User: The target is an HHE domain-containing protein from Colletotrichum.

Target sequence: MTKLSDAIKDDHRKIEQAYRYILTSTTVEDKVRWRNELSLELARHCISEEQVLLPILTDRLADGESRSARNHTDRESLKEKICRLQAIPVDDGSFEPELKALWVDLAAHVRDTDNQDVARLEECLTMTESEELARQFRLTMSMAPTRSNPSPERGPPSQQITDFLATKIGP

Starting minibinder: MTEEQRRAVKARLAQLRRRHPPSRPEAYADDYRELLRAADAAGIPRLEFFLVTNGAVAELGQEQGIPFEDVLRLQRLFRRLARR

Structure prediction before any mutation:
């Protein structure tokens, strides 16, 4: 079965893929589509980090509170950048610089999470614990809105994600 | 927690959902506190219990088409209560 670190890395790969698709898209429609996908995947990731990863970090690692605080700071910065990116027309000259600035921060966050926090956590987890946490991480990600089912009253998934990303998450 | 215990927790949460609208997460607080006390009495660590209920709410939300914001508000409430 899949370990927690595998589930987190798999999600990081999906986020990277969405970023690359934005960069290589040649039409406004495709750039909008893949920016929306990036926003959804990032929101899913942020939710699962908050609800699954951070609680277990604080429970199992002596410096888990400080690791969680850094993760929270990174996530708030990423939320700000994705909100700005959603407001920029994809054909505006500032779109690509802002997209690349988001990616620099996101890639650093991914690297720190994988190599510092999750690696240390796996040393403390049994295989059974890691597999159950992976299941919970993926379940929590699945609750984010799908890109294919907008509600008239709630707006498109990209606006729902923007509204969600503006919401603060307590400790 | 066994798979049977996880299913029982999900079933209990489904019952609460039928009594309270998902848009009113604070309405669940007293019932969740009671579930936490039952978990304590059964020797289940609060973190483990929270994680199971967090996943169960996500599953129910998908199955019932509940807006993700309502699901997340409930999960955040449960996280807050479990930290006590």
């Amino acid at each position: 079965m899949t370990k927690l670190s595998d589930a987190i890395k798999d999600d990081h790969r999906k986020i990277e893929q969405a970023y690359r698709y934005i960069l290589t898209s040649t039409t406004v429609e495709d750039k909008v589509r893949w920016r929306n996908e990036l926003s959804l995947e990032l929101a899913r990731h942020c939710i699962s980090e908050e609800q699954v990863l951070l609680p277990i970090l604080t429970d199992r690692l002596a410096d888990g509170e400080s690791r969680s605080a850094r993760n929270h700071t990174d996530r708030e910065s990423l939320k700000e950048k994705i909100c700005r990116l959603q407001a920029i027309p994809v054909d505006d000259g500032s779109f690509e610089p802002e997209l690349k600035a988001l990616w620099v921060d996101l890639a650093a966050h991914v690297r720190d999470t994988d190599n510092q926090d999750v690696a240390r956590l796996e040393e403390c987890l049994t295989m059974t614990e890691s597999e159950e946490l992976a299941r919970q991480f993926r379940l929590t990600m699945s609750m984010a809105p799908t890109r294919s089912n907008p509600s008239p009253e709630r707006g498109p998934p990209s606006q729902q994600i923007t509204d969600f990303l503006a919401t603060k998450i307590g400790p | 927690m066994t798979e049977e215990q996880r299913r029982a927790v999900k079933a209990r949460l489904a019952q609460l959902r039928r009594r309270h609208p998902p848009s009113r997460p604070e309405a669940y607080a007293d019932d969740y506190r009671e579930l936490l006390r039952a978990a304590d009495a059964a020797g289940i660590p609060r973190l483990e219990f929270f994680l199971v209920t967090n996943g169960a709410v996500a599953e129910l939300g998908q199955e019932q088409g509940i807006p993700f914001e309502d699901v997340l508000r409930l999960q955040r409430l449960f996280r807050r209560l479990a930290r006590r």

Expert: All structures and outcomes here are computed predictions rather than laboratory measurements.

User: What happens with L47→M, P67→A and R76→L in the binder?

Expert: Predicted affinity falls sharply, and the variant cannot be placed reliably on the target. In the start, L47 rests on target P55, I56 and D59, loop residue P67 makes no stable contact, and R76 forms a salt bridge with target E50. Leucine cannot form that bridge, a possible cause that these combined substitutions leave unproven.

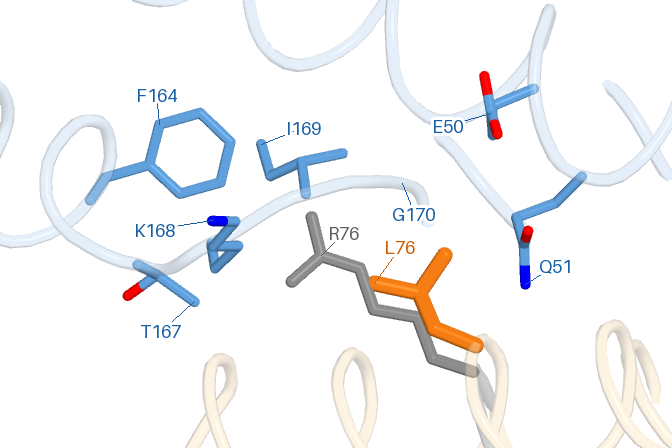
R76→L near target E50 and I169, with the old side chain gray, the new one orange and target residues blue. These views use one predicted model apiece and draw its polar contacts as dashes; only those that persist from model to model count as bonds in the text.

User: What about L51→I with A58→L, both in helix 3?

Expert: This pair is predicted to strengthen binding and becomes the incumbent. Binder 51 trades target V52 for I56 and L133, and its backbone hydrogen-bonds to target Q136. Where alanine reached only target M143, leucine also covers Q136, L139 and T140. More buried nonpolar surface probably helps, though neither substitution can claim sole credit.

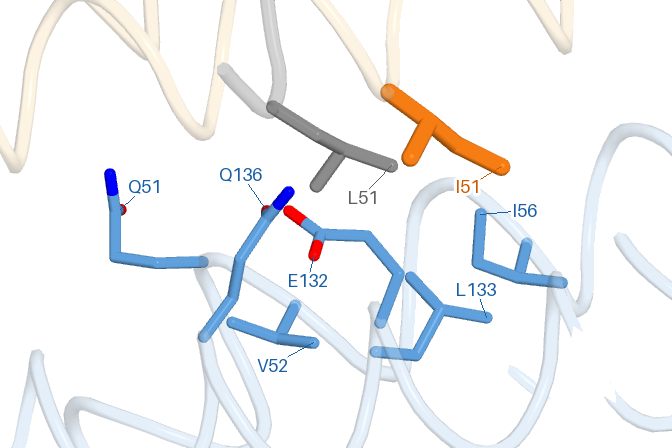
L51→I among target V52, I56, L133 and Q136.

User: And G55→N, in the same helix?

Expert: It ranks far lower. Glycine only grazes target E132, R135 and Q136. Asparagine hydrogen-bonds to E132 and Q136, but binder L47 and F50 lose packing across target P55, I56 and D59. The added side chain may wedge the helix out of place.

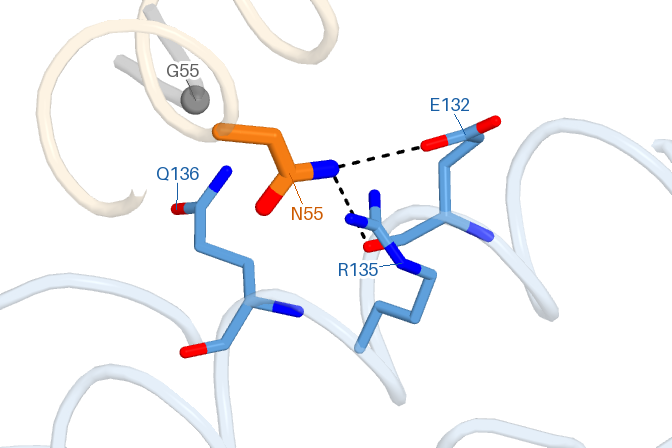
G55→N beside target E132, R135 and Q136.

User: How do L47→I, G61→M and L72→K fare?

Expert: Predicted affinity drops steeply. Binder 47 keeps its partners and M61 settles against target M143, which glycine hardly reached. In helix 4, however, K72 loses leucine's contact with target I47, and binder L58 and F68 also shed contacts. A charge beside nonpolar surface or crowding at 61 could be responsible.

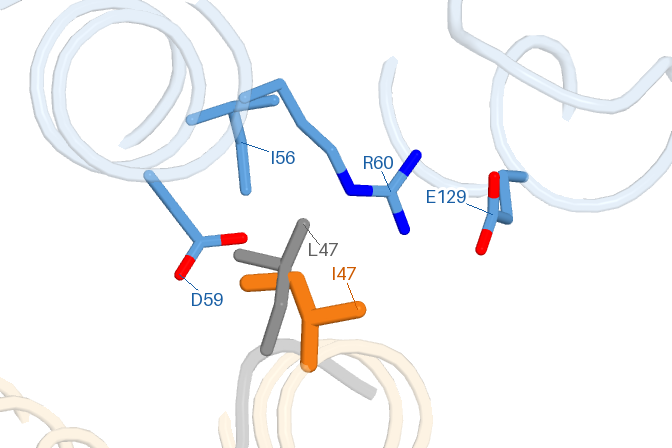
L47→I near target I56, D59 and R60.

User: What does R80→K do?

Expert: The ranking is essentially unchanged, so the incumbent stays. Neither side chain holds a lasting contact with the target, and this helix 4 position keeps its positive charge.

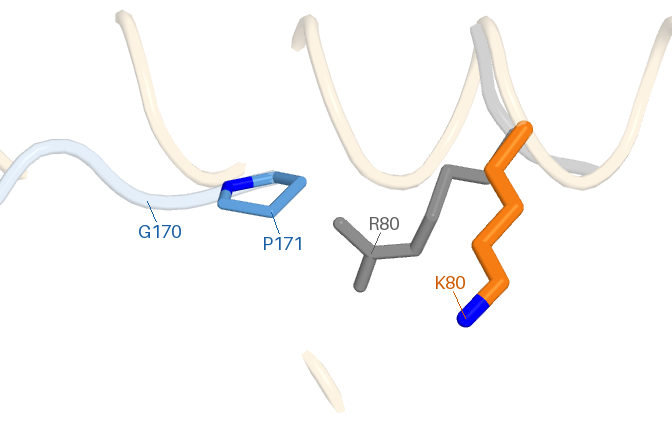
R80→K near target G170 and P171.

User: What of I51→N, L72→N and R80→L?

Expert: They are predicted to weaken binding greatly. N51 adds a hydrogen bond to target Q136 but leaves I56, N72 loses target I47, and L80 stays out of contact. Binder L47 loses its packing too. Polar amides are plausibly poor replacements for leucine and isoleucine against these greasy surfaces.

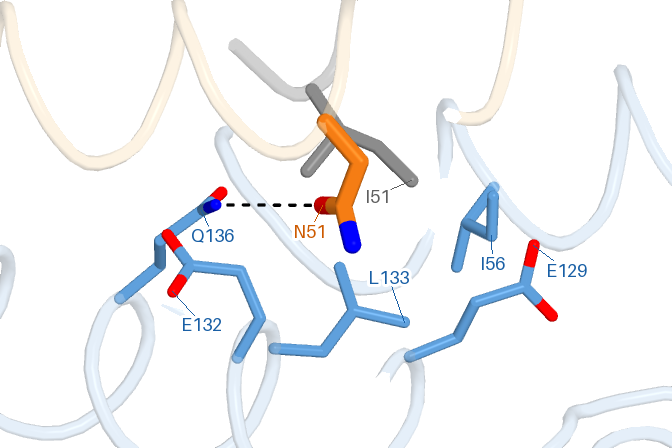
I51→N among target I56, E132, L133 and Q136.

User: And L47→F with E69→N?

Expert: This variant ranks about level with the incumbent, which stays. Phenylalanine keeps target I56 and D59 and exchanges R60 for P55, apparently an even trade. Binder 69 has no regular partner before or after.

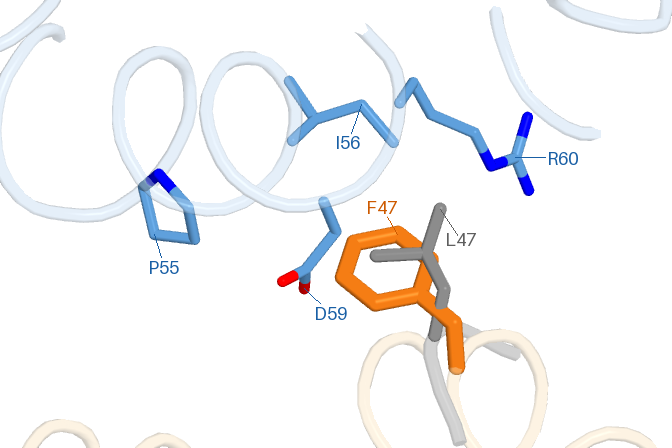
L47→F beside target P55, I56, D59 and R60.

User: How about I51→T and R79→Y?

Expert: Predicted affinity falls. T51 retains the backbone hydrogen bond to target Q136 but stops packing against I56 and L133, while Y79 lies on target P55 as arginine did. The smaller, more polar threonine is the likelier culprit, though it is not tested alone.

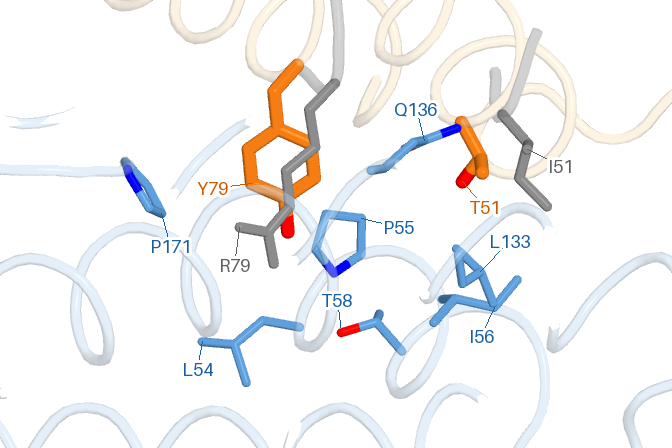
I51→T and R79→Y with target P55, I56, L133 and Q136.

User: What happens with L58→Y?

Expert: It is predicted to weaken binding substantially. Tyrosine touches the same target residues as leucine, Q136, L139, T140 and M143, and adds a hydrogen bond to T140. The contacts do not explain the drop; perhaps the rigid ring fits less comfortably.

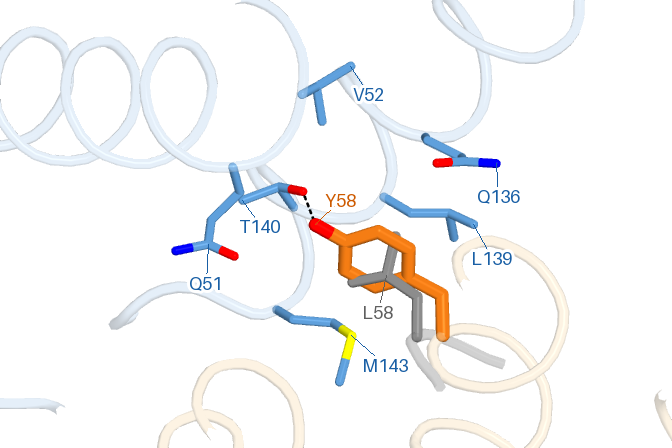
L58→Y against target Q136, L139, T140 and M143.

User: And R79→H?

Expert: Predicted affinity rises, making this the incumbent. Arginine packed only against target P55. Histidine keeps that contact and also touches and hydrogen-bonds to target D59, while binder R83 gains a salt bridge to D59. The compact polar ring seems well placed to serve both target residues.

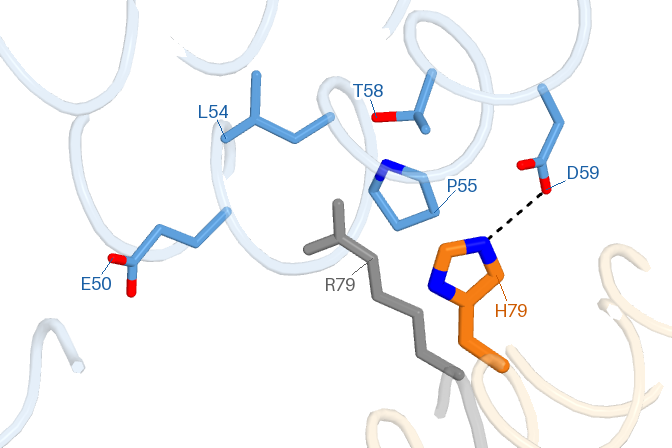
R79→H beside target P55 and D59.

User: What do L58→A and H79→A do together?

Expert: The variant ranks much lower. A58 retains only target L139, A79 loses both target P55 and D59, and binder L72 and Q75 lose hydrogen bonds to target Q51. Alanine is probably too short at one or both positions.

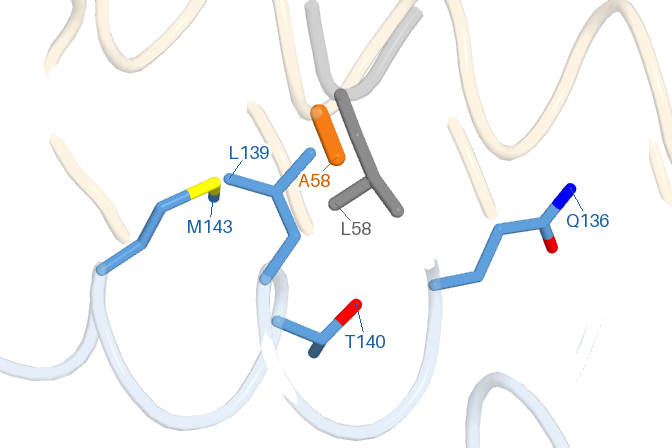
L58→A facing target Q136, L139, T140 and M143.

User: How do L47→S, E69→A and L72→A compare?

Expert: They are predicted to strengthen binding, and all are carried forward in a new incumbent. S47 gives up target I56 and D59 but hydrogen-bonds to R60. A72 exchanges target I47 for I169 and keeps its backbone hydrogen bond to target Q51, while binder 69 remains out of contact. Smaller side chains may let the helices sit closer, though individual contributions are unresolved here.

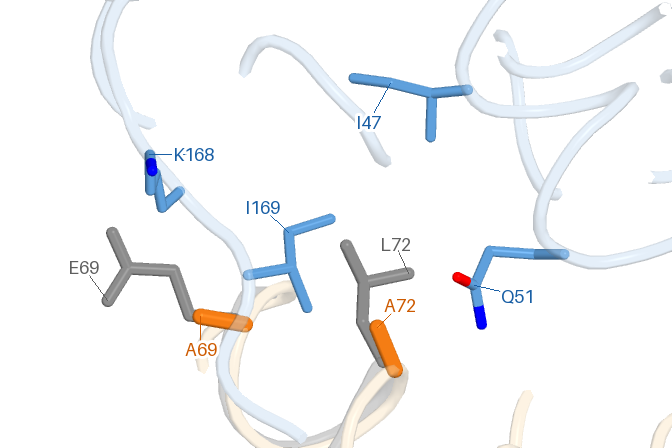
L72→A and E69→A near target I47, Q51 and I169.

User: What about F50→L and F68→M?

Expert: Predicted affinity falls a long way. In helix 3, F50 covered target P55 and I56, and leucine holds neither. In helix 4, F68 lay among target I47, T140, M143, A144 and I169, and methionine loses I47 and A144. Broad aromatic rings appear to fill these sites better, though the two losses cannot be separated.

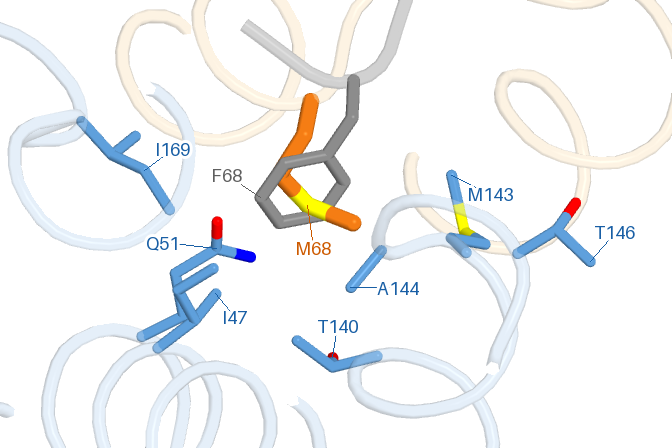
F68→M among target I47, T140, M143, A144 and I169.

User: What does S47→L do alone?

Expert: It ranks lower. Leucine touches target D59 but forfeits serine's hydrogen bond and packing with target R60. This reversal isolates position 47, showing that the predictions prefer serine in this background, perhaps because its small hydroxyl suits the charged surroundings.

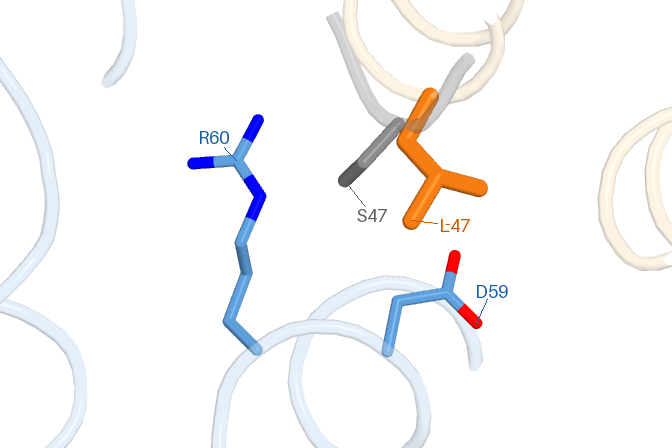
S47→L beside target D59 and R60.

User: And S47→E?

Expert: Glutamate is predicted to weaken binding severely. It forms a salt bridge with target R60, but also lies against the like-charged target D59, and binder N54, L58 and H79 each lose an interaction. Repulsion and extra length may outweigh the new bridge.

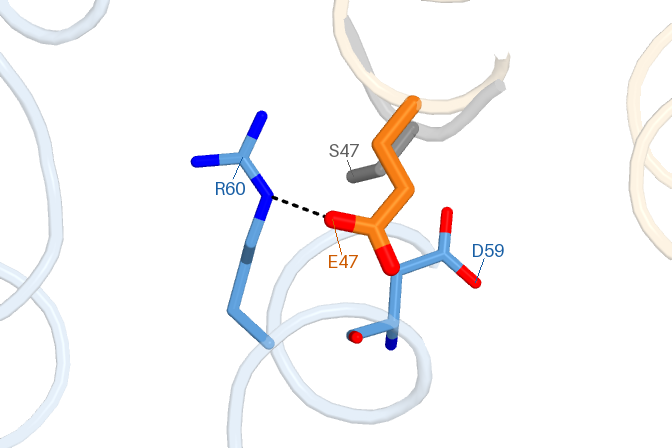
S47→E beside target D59 and R60.

User: How do R6→L, R76→V and R80→Y fare?

Expert: Predicted affinity plunges, and the binder shifts on the target. R76 had bridged to target E50, hydrogen-bonded to Q51 and the G170 backbone, and packed against I169; valine touches only target I161. Binder 6, in helix 1, has no stable contact either way, and 80 merely brushes the target. Losing R76 is the likeliest cause, consistent with the variant carrying R76→L, though neither isolates it.

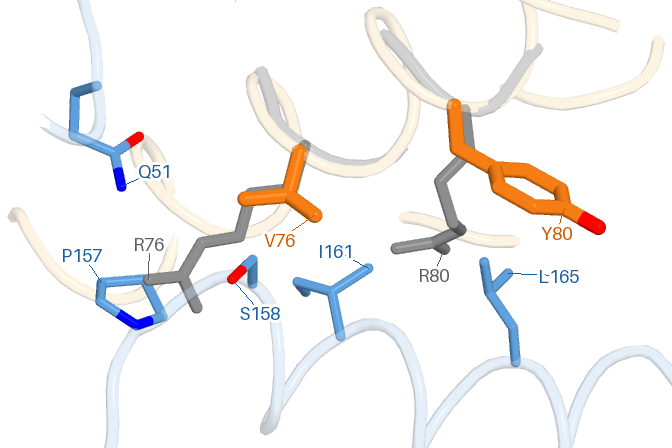
R76→V and R80→Y near target Q51, I161 and L165, with the old binder overlaid on the new pose.

User: What about N54→T with R83→Y?

Expert: The pair ranks lower. In helix 3, T54 keeps the hydrogen bond to target Q136 but loses asparagine's link to the target Q51 backbone. In helix 4, Y83 replaces a salt bridge to target E65 with packing on D59. Either lost polar interaction could account for the decline.

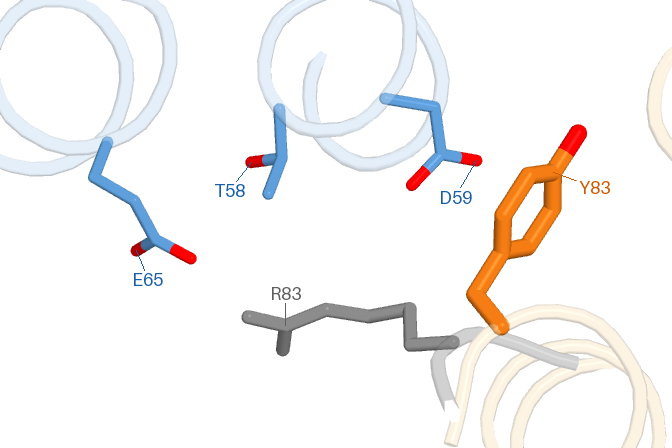
R83→Y near target T58, D59 and E65.

User: Which design is best overall?

Expert: The incumbent carrying L47→S, L51→I, A58→L, E69→A, L72→A and R79→H ranks far higher than the start, with a confidently predicted interface.

Final sequence: MTEEQRRAVKARLAQLRRRHPPSRPEAYADDYRELLRAADAAGIPRSEFFIVTNGAVLELGQEQGIPFADVARLQRLFHRLARR

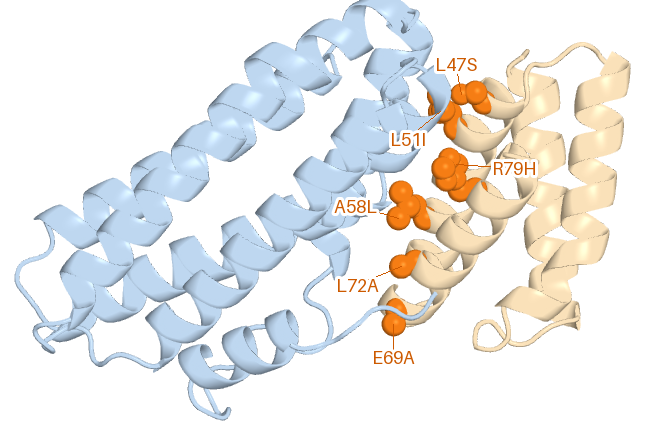
The final complex, with the target pale blue, the binder pale orange and side chains that differ from the start as orange spheres.

User: What does this target want from a binder?

Expert: The predictions favor nonpolar packing from helices 3 and 4: binder F50 on target P55 and I56, I51 on target I56 and L133, L58 on target Q136, L139 and T140, and F68 between target I47, M143 and I169.

Around that core, they favor well-fitted polar groups: binder S47 for target R60, N54 for target Q51 and Q136, R76 for target E50, H79 for target P55 and D59, and R83 for target E65. Single substitutions support S47, H79 and L58 over the alternatives tested alone; the other preferences come from combined changes. Alanine is accommodated at binder 72, while 69 and 80 contribute little direct contact.

The predictions argue against asparagine in place of binder G55, tyrosine at 58 and glutamate at 47, each of which ranks far lower despite adding a hydrogen bond or salt bridge. More tentatively, they disfavor polar side chains at 51 and 72, giving up the aromatic rings at 50 and 68, and replacing R76 with a nonpolar residue.